Mutating a minibinder against a bacterial histidine triad (HIT) protein

This site on a bacterial histidine triad (HIT) protein poses a problem of mixed chemistry. A strand, nearby loops and helical segments place nonpolar side chains next to charged ones and polar backbone groups. A binder has to cover the greasy surface while compensating any polar group that it takes away from water.

Target sequence: MPERFVLHPQLAADTFAVKELSLCRLVAMNCRAVPWLILVPRIAGAREIIDLAAAEQQQLIIEIALVSRLLQTEFKPDKINVAALGNVVPQLHVHIIARFTHDAAWPKPVWGNVNIEPYKPEDAEAFLNRLLNSKLLS

Starting binder, 68 residues: SEEEDEELDELIAQVRVQFREYLEDLGLDEEDIDRLFREFRRYAKRRGFKGGLRELVFAFVRFLKSLQ

Co-folded model of the target and the binder:
């Protein structure tokens, strides 16, 4: 049987499901410090961007831009950070993070510089609904 | 059915992981969390829950509100 895409257990544990896009699964980091979304290409075995076919690489950039516009529209951040690290979770995933000059980590990257504080359940619901109600994801 | 119960239990386990730190911060111990999720499972089954993980998160929020 061909290997199927399965979201890495650590990503599943750390995030809320948002939406399936054409290439990626969109998830939201369970960290209320900043709006923090993650795109995970549904390509089994992908670890690096170069593991994707050329068309998939192009589609990934399209979806990064879509999520960036979503964050810009909904949260009006001072900057958007886009990063793929992968040292702990090697499955290819791209972080797209709304950053503010007043956020806890500014001007540093969020890694190691924010407390990972989970959303209260009602705040998680409100955050997810705000994203899902955007025309950009419909 | 046993297949439907297995699917629901897998989703509930994920919701439990997602909210575990929040519940512990409220002062719930493992026994409290076990009891809460047994009750949530009953709640979801009584309502005939259908859906994926995101929908179950929303169901969990509604369940918690019903306890207040």
């Amino acid at each position: 049987m061909p290997e199927r895409f399965v979201l890495h257990p650590q990503l599943a544990a750390d995030t809320f499901a948002v939406k399936e896009l054409s290439l990626c699964r969109l998830v939201a980091m369970n960290c209320r410090a900043v709006p923090w979304l993650i795109l995970v290409p549904r390509i089994a075995g992908a670890r690096e961007i170069i593991d994707l076919a050329a068309a998939e690489q192009q589609q990934l950039i399209i979806e990064i831009a879509l999520v960036s516009r979503l964050l810009q529209t909904e949260f009006k951040p001072d900057k958007i950070n886009v990063a793929a690290l992968g040292n702990v979770v090697p499955q290819l995933h791209v972080h797209i993070i709304a950053r503010f000059t007043h956020d806890a980590a500014w001007p540093k990257p969020v890694w190691g510089n924010v407390n990972i504080e989970p959303y209260k359940p009602e705040d998680a619901e409100a955050f997810l609904n705000r994203l899902l109600n955007s025309k950009l994801l419909s | 059915s046993e297949e439907e119960d297995e699917e629901l239990d897998e989703l509930i386990a994920q919701v439990r992981v997602q909210f575990r730190e929040y519940l512990e911060d409220l002062g719930l111990d493992e026994e409290d969390i076990d009891r809460l999720f047994r009750e949530f499972r009953r709640y979801a089954k009584r309502r005939g829950f259908k859906g994926g993980l995101r929908e179950l998160v929303f169901a969990f929020v509604r369940f918690l509100k019903s306890l207040q």

All structures and outcomes here are computed, so they describe predicted binding and not measurements. Each mutant is built on the baseline, meaning the best design so far, and mutations always refer to binder residues.

1. F19H/V61L. F19 in binder helix 1 rests against target F16 and P121, and V61 in helix 3 meets target P121, E122 and E125. Predicted binding is much weaker, and no reliable bound arrangement emerges. Histidine may be too polar for this patch, or leucine too large for the valine's space.

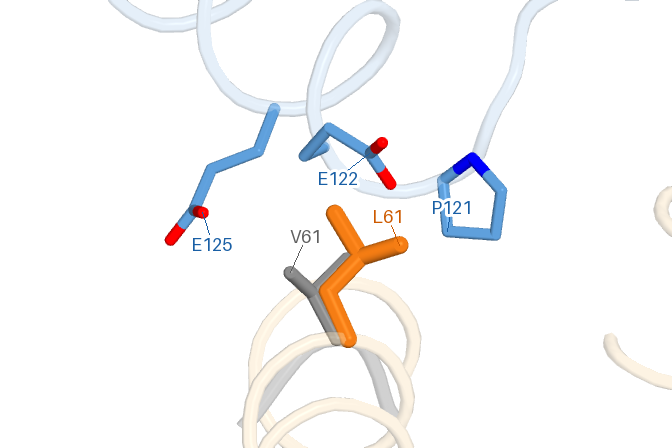
V61L overlaid on the baseline pose near target P121, E122 and E125, with the old side chain gray, the new one orange and target residues blue. These views use one predicted model apiece and draw its polar contacts as dashes; only those that persist from model to model count as bonds in the text.

2. R54Q/K65I. In helix 3, R54 touches target A17, V18 and L132 and hydrogen-bonds to the V18 backbone, while K65 forms a salt bridge with target E125. The pair is computed to be unfavorable. The binder sits differently, with Q54 grazing target P118 and I65 grazing target H8 and P9. Losing both polar links may allow the shift.

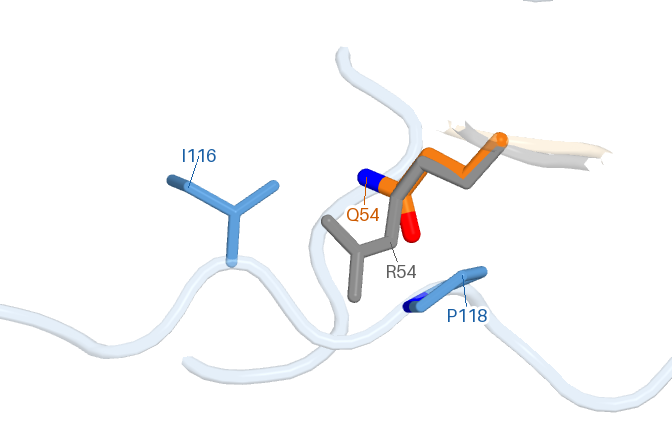
R54Q near target I116 and P118, with the old binder overlaid on the new pose.

3. R54Y/K65G. The same residues change, removing the arginine that reaches the target strand and the lysine paired with target E125. This is predicted to be severely damaging. The binder cannot be placed with confidence; a rigid tyrosine may crowd the strand, and glycine may loosen helix 3.

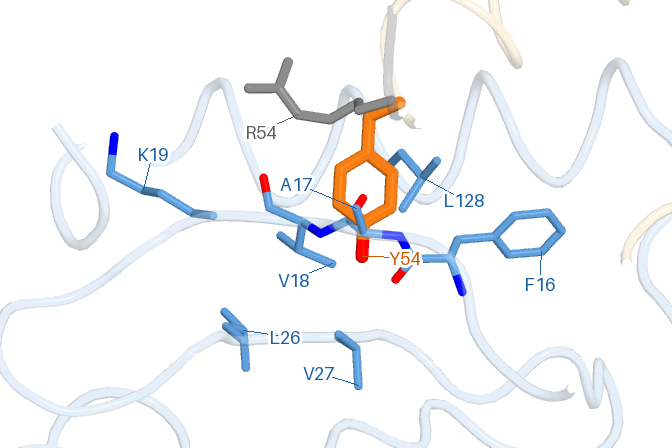
R54Y overlaid on the baseline pose near target F16, A17, V18 and L128.

4. Q18Y/R20K. Q18 in helix 1 lies against target F16 and hydrogen-bonds to the target T15 backbone, while its own backbone bonds to target N30. R20 has no lasting target contact. Predicted binding is stronger, and this mutant becomes the baseline. Y18 keeps those interactions and adds packing against T15. Binder Q14 gains a hydrogen bond to the target A12 backbone and binder F19 reaches target A124, although binder R54 and V57 lose packing on the strand. The ring may improve coverage, but neither mutation is tested alone.

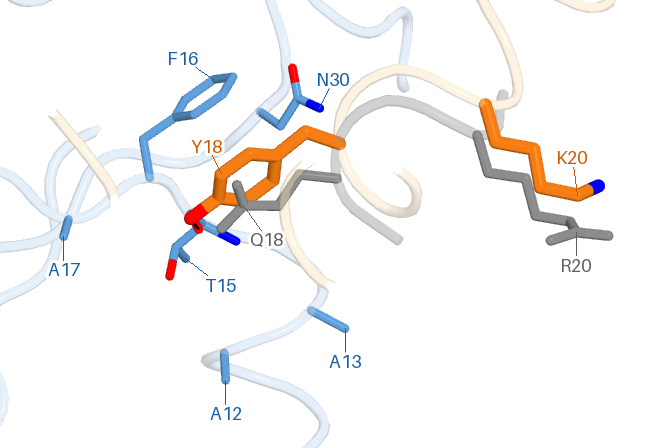
Q18Y/R20K with target A12, A13, T15, F16 and N30.

5. R54Y/L64G. R54 now bonds to the target V18 backbone and touches target L132, and L64 in helix 3 covers target P121. The result is computed to be highly unfavorable, with no dependable complex. Tyrosine again comes with a helical glycine, so crowding and helix destabilization remain equally plausible.

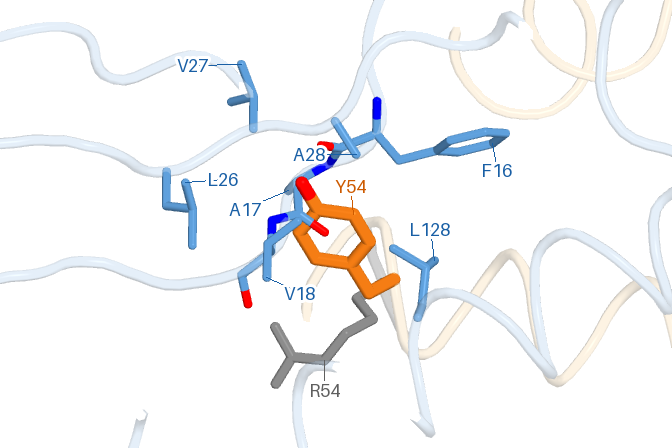
R54Y overlaid on the baseline pose beside target F16, A17, V18 and L128.

6. F58I/K65S. F58 in helix 3 spans target E125, L128 and N129, and K65 in this baseline pairs with target E122. Predicted binding is far weaker, and the binder finds no convincing position. Isoleucine probably cannot cover the target helix as the ring does, and serine cannot form a salt bridge.

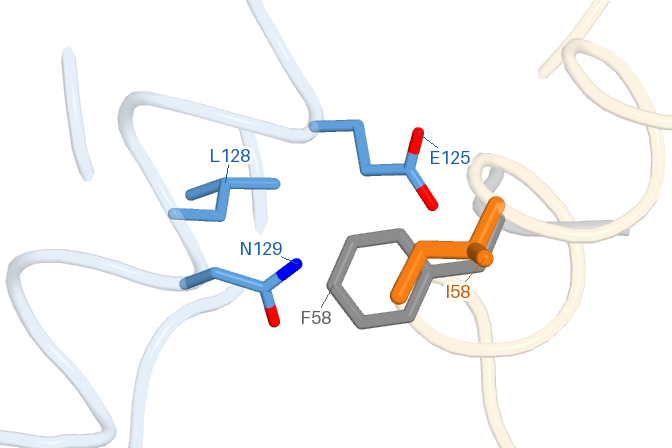
F58I overlaid on the baseline pose against target E125, L128 and N129.

7. K65D. This single mutation reverses the charge of the lysine paired with target E122. It is predicted to be very damaging and leaves no trustworthy pose. Repulsion is the likely cause, since aspartate would face an acidic stretch that carries both E122 and E125.

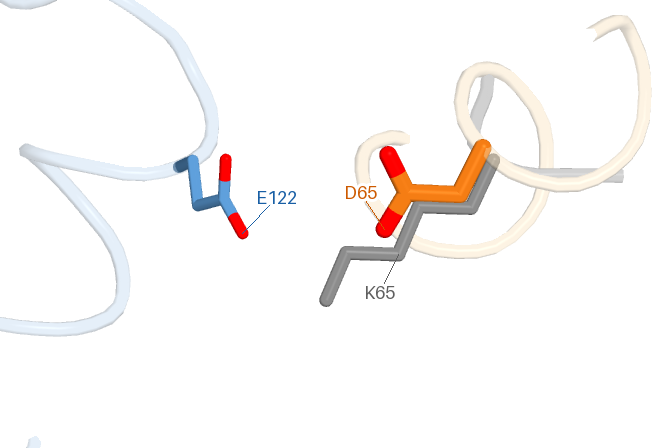
K65D overlaid on the baseline pose opposite target E122.

8. L53N. L53 sits in helix 3 and makes no persistent contact with the target. Predicted binding is much stronger, and L53N joins the baseline. N53 lies against target A17 and hydrogen-bonds to its backbone, while binder V57 regains contact with target F16. The short amide apparently supplies a polar partner for the strand backbone, which leucine cannot do.

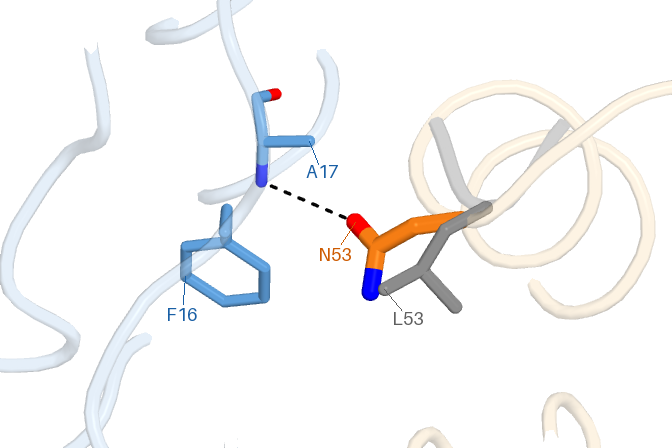
L53N beside target F16 and A17.

9. Y18Q/I33Q. Y18, which contacts target T15, F16 and N30, reverts to glutamine, and I33 in helix 2 has no steady partner on the target. The pair is predicted to be advantageous and is carried forward. Q18 keeps the hydrogen bonds and the F16 contact, binder V17 meets target A13, and binder R54 returns to target A17. Tyrosine is evidently unnecessary here. Q33 stays out of contact, so the contacts do not explain any part it plays.

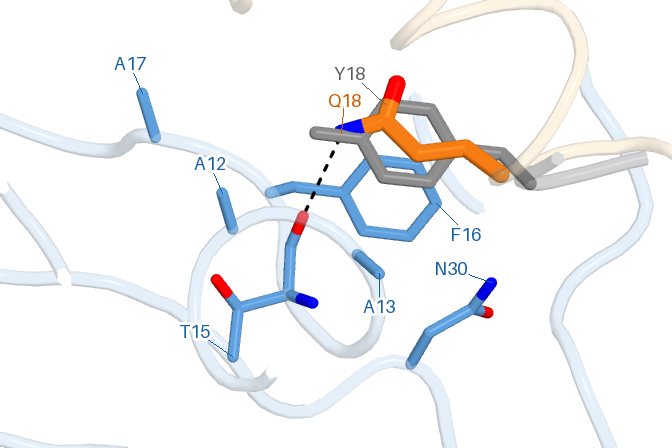
Y18Q with target A13, T15, F16, A17 and N30.

10. Q18H/R54A. Q18 engages target T15, F16 and N30, while R54 touches target A17 and L132 and bonds to the V18 backbone. The mutations are predicted to be tolerated, with no clear gain, so the baseline stays. H18 reproduces the glutamine's interactions, but A54 only brushes the target and binder Q14 loses its hydrogen bond. Binder V57 and F58 reach target L128 and L132, respectively, which may compensate.

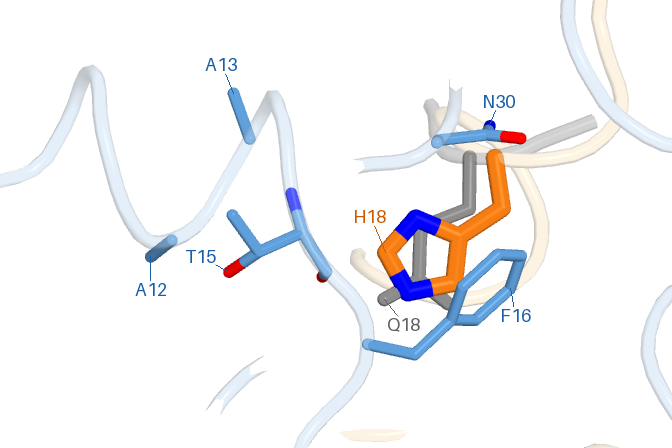
Q18H with target A12, A13, T15, F16 and N30.

11. V57S. V57 in helix 3 leans on the ring of target F16. Serine is computed to be strongly unfavorable, and no well-defined complex results. A small hydroxyl side chain probably leaves F16 poorly covered and is costly to bury. It may also weaken the binder's own packing.

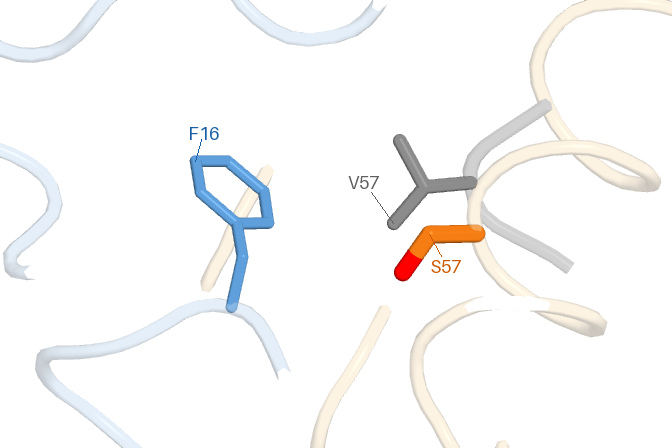
V57S next to target F16.

12. Y22E/R54M. Y22 in helix 1 lies across target K120 and P121, and R54 contacts target A17, V18 and L132. Predicted binding is far weaker, with the binder's placement uncertain. Glutamate could in principle pair with K120, but it lacks a flat face for the proline. That loss is a plausible cause, although M54 may contribute.

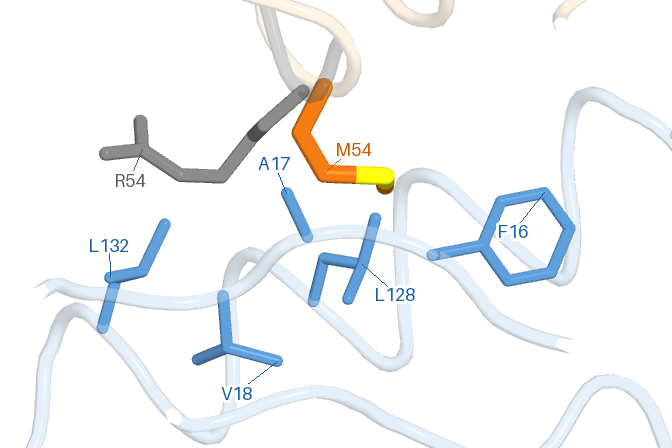
R54M overlaid on the baseline pose near target A17, V18, L128 and L132.

13. F19L/L64A. F19 sits among target F16, P121 and A124, and L64 also touches P121. Shrinking both is predicted to be highly damaging. No credible pose remains, possibly because too much nonpolar surface is withdrawn from around the proline.

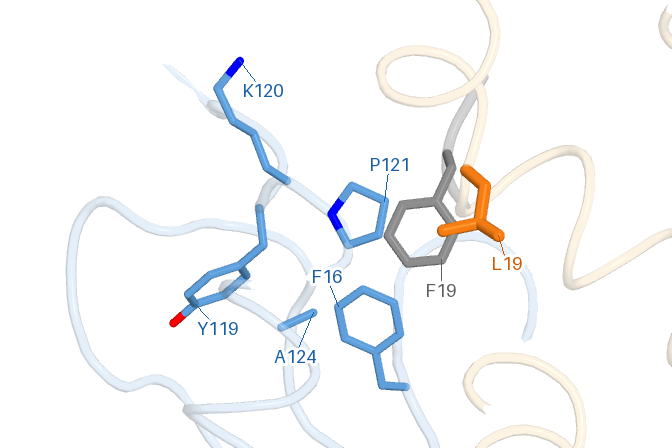
F19L among target F16, P121 and A124.

14. Y22R. Only the tyrosine over target K120 and P121 changes. Predicted binding is much weaker, and the binder has no reliable docking position. Arginine puts a positive charge near K120, but the glutamate-containing mutant also fares badly, so loss of the ring is the simpler shared explanation.

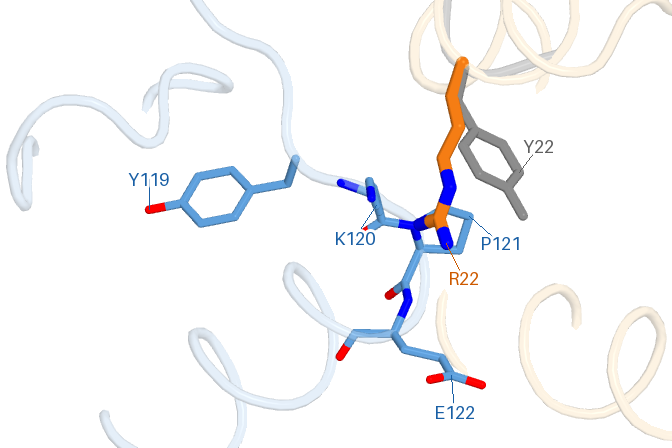
Y22R overlaid on the baseline pose near target Y119, K120, P121 and E122.

15. R54A/L64I. R54 reaches target A17, V18 and L132, and L64 meets target P121. Predicted binding is essentially unchanged, and the baseline is kept. A54 makes only glancing contact, I64 has no steady contact, and binder Q14 loses its hydrogen bond. Binder F60 now touches target P121 and binder F58 extends to target L132, so neighboring rings may fill in for both residues.

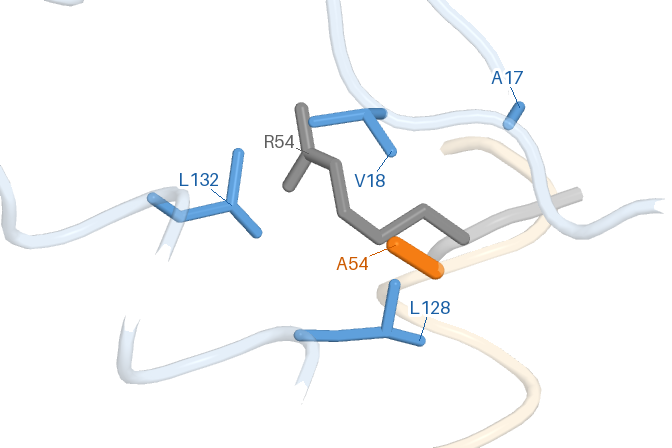
R54A with target A17, V18, L128 and L132.

16. F19L/E21A. In helix 1, F19 contacts target F16, P121 and A124, and E21 rests on target P118. The combination is computed to be very unfavorable. L19 retains F16 and P121 but misses A124, and A21 still touches P118. Binder Q14 loses its bond to target A12, and binder R54 slips off target A17. Both F19L mutants fare poorly, suggesting that leucine underfills this space, though neither isolates the mutation.

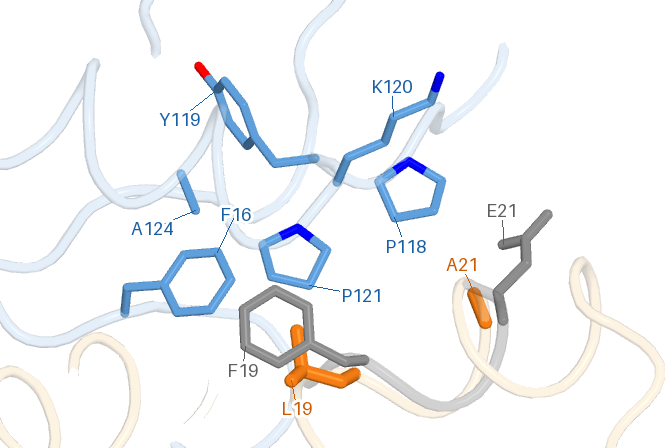
F19L/E21A with target F16, P118, P121 and A124.

17. Q18N/F58L. Q18 interacts with target T15, F16 and N30, and F58 covers target E125, L128 and N129. Here predicted binding is far weaker. N18 preserves the glutamine's interactions and adds a hydrogen bond to the target A13 backbone, and binder K65 gains a salt bridge to target E125. L58, however, keeps only E125. Lost coverage of the target helix probably outweighs the added polar links.

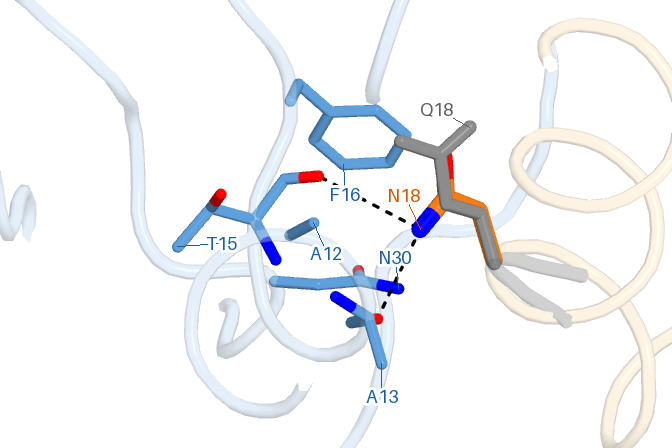
Q18N with target A12, A13, T15, F16 and N30.

18. F58M/L64M. Methionine replaces both the ring over target E125, L128 and N129 and the leucine on target P121. The mutant is predicted to be severely damaging. M58 holds E125 and L128 but loses N129, and M64 has no lasting contact, although binder K65 again pairs with target E125. A flexible chain seems a poor substitute for the ring at 58, but M64 may share the blame.

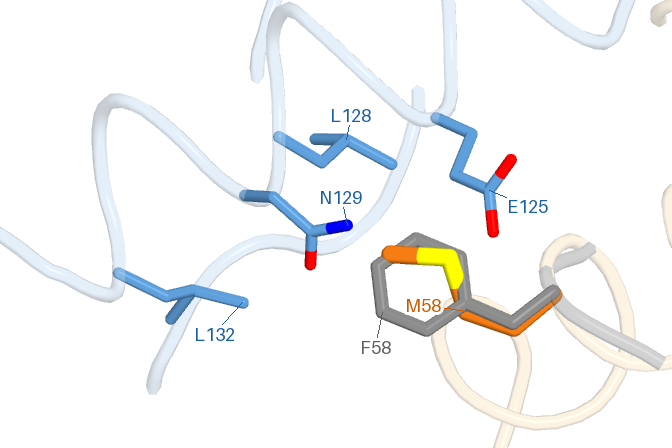
F58M against target E125, L128, N129 and L132.

The best design is mutant 9, which carries R20K/I33Q/L53N relative to the start. Its predicted binding is much stronger than that of the starting binder, and its interface is modelled with confidence.

Final sequence: SEEEDEELDELIAQVRVQFKEYLEDLGLDEEDQDRLFREFRRYAKRRGFKGGNRELVFAFVRFLKSLQ

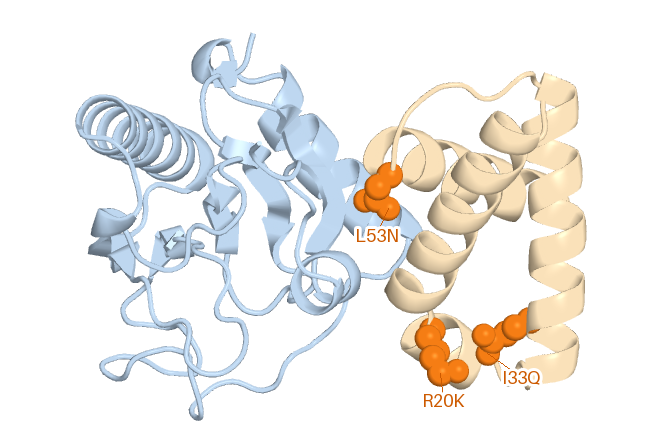
The whole final complex, with the target pale blue, the binder pale orange and the side chains changed by R20K/I33Q/L53N as orange spheres.

The predictions favor a binder that covers target F16, P121 and the adjoining helix with well-fitted nonpolar surfaces. On the binder, that means aromatic rings at F19, Y22 and F58, and compact hydrophobic side chains at V57 and probably V61. Single mutations support this at 22 and 57, while the evidence at 19, 58 and 61 comes from pairs.

Along the target strand, the predictions favor hydrogen bonds to the backbone. Asparagine at binder position 53 gives the clearest gain, and glutamine, tyrosine or histidine can serve at 18. Binder R54 can give way to alanine and L64 to isoleucine in the combinations tried, while lysine at 65 suits the acidic target residues E122 and E125. The binder changes to avoid are a negative charge at 65, a charged residue at 22, a small polar residue at 57 and, with less certainty, smaller replacements for the phenylalanines at 19 and 58, tyrosine at 54 or glycine in helix 3.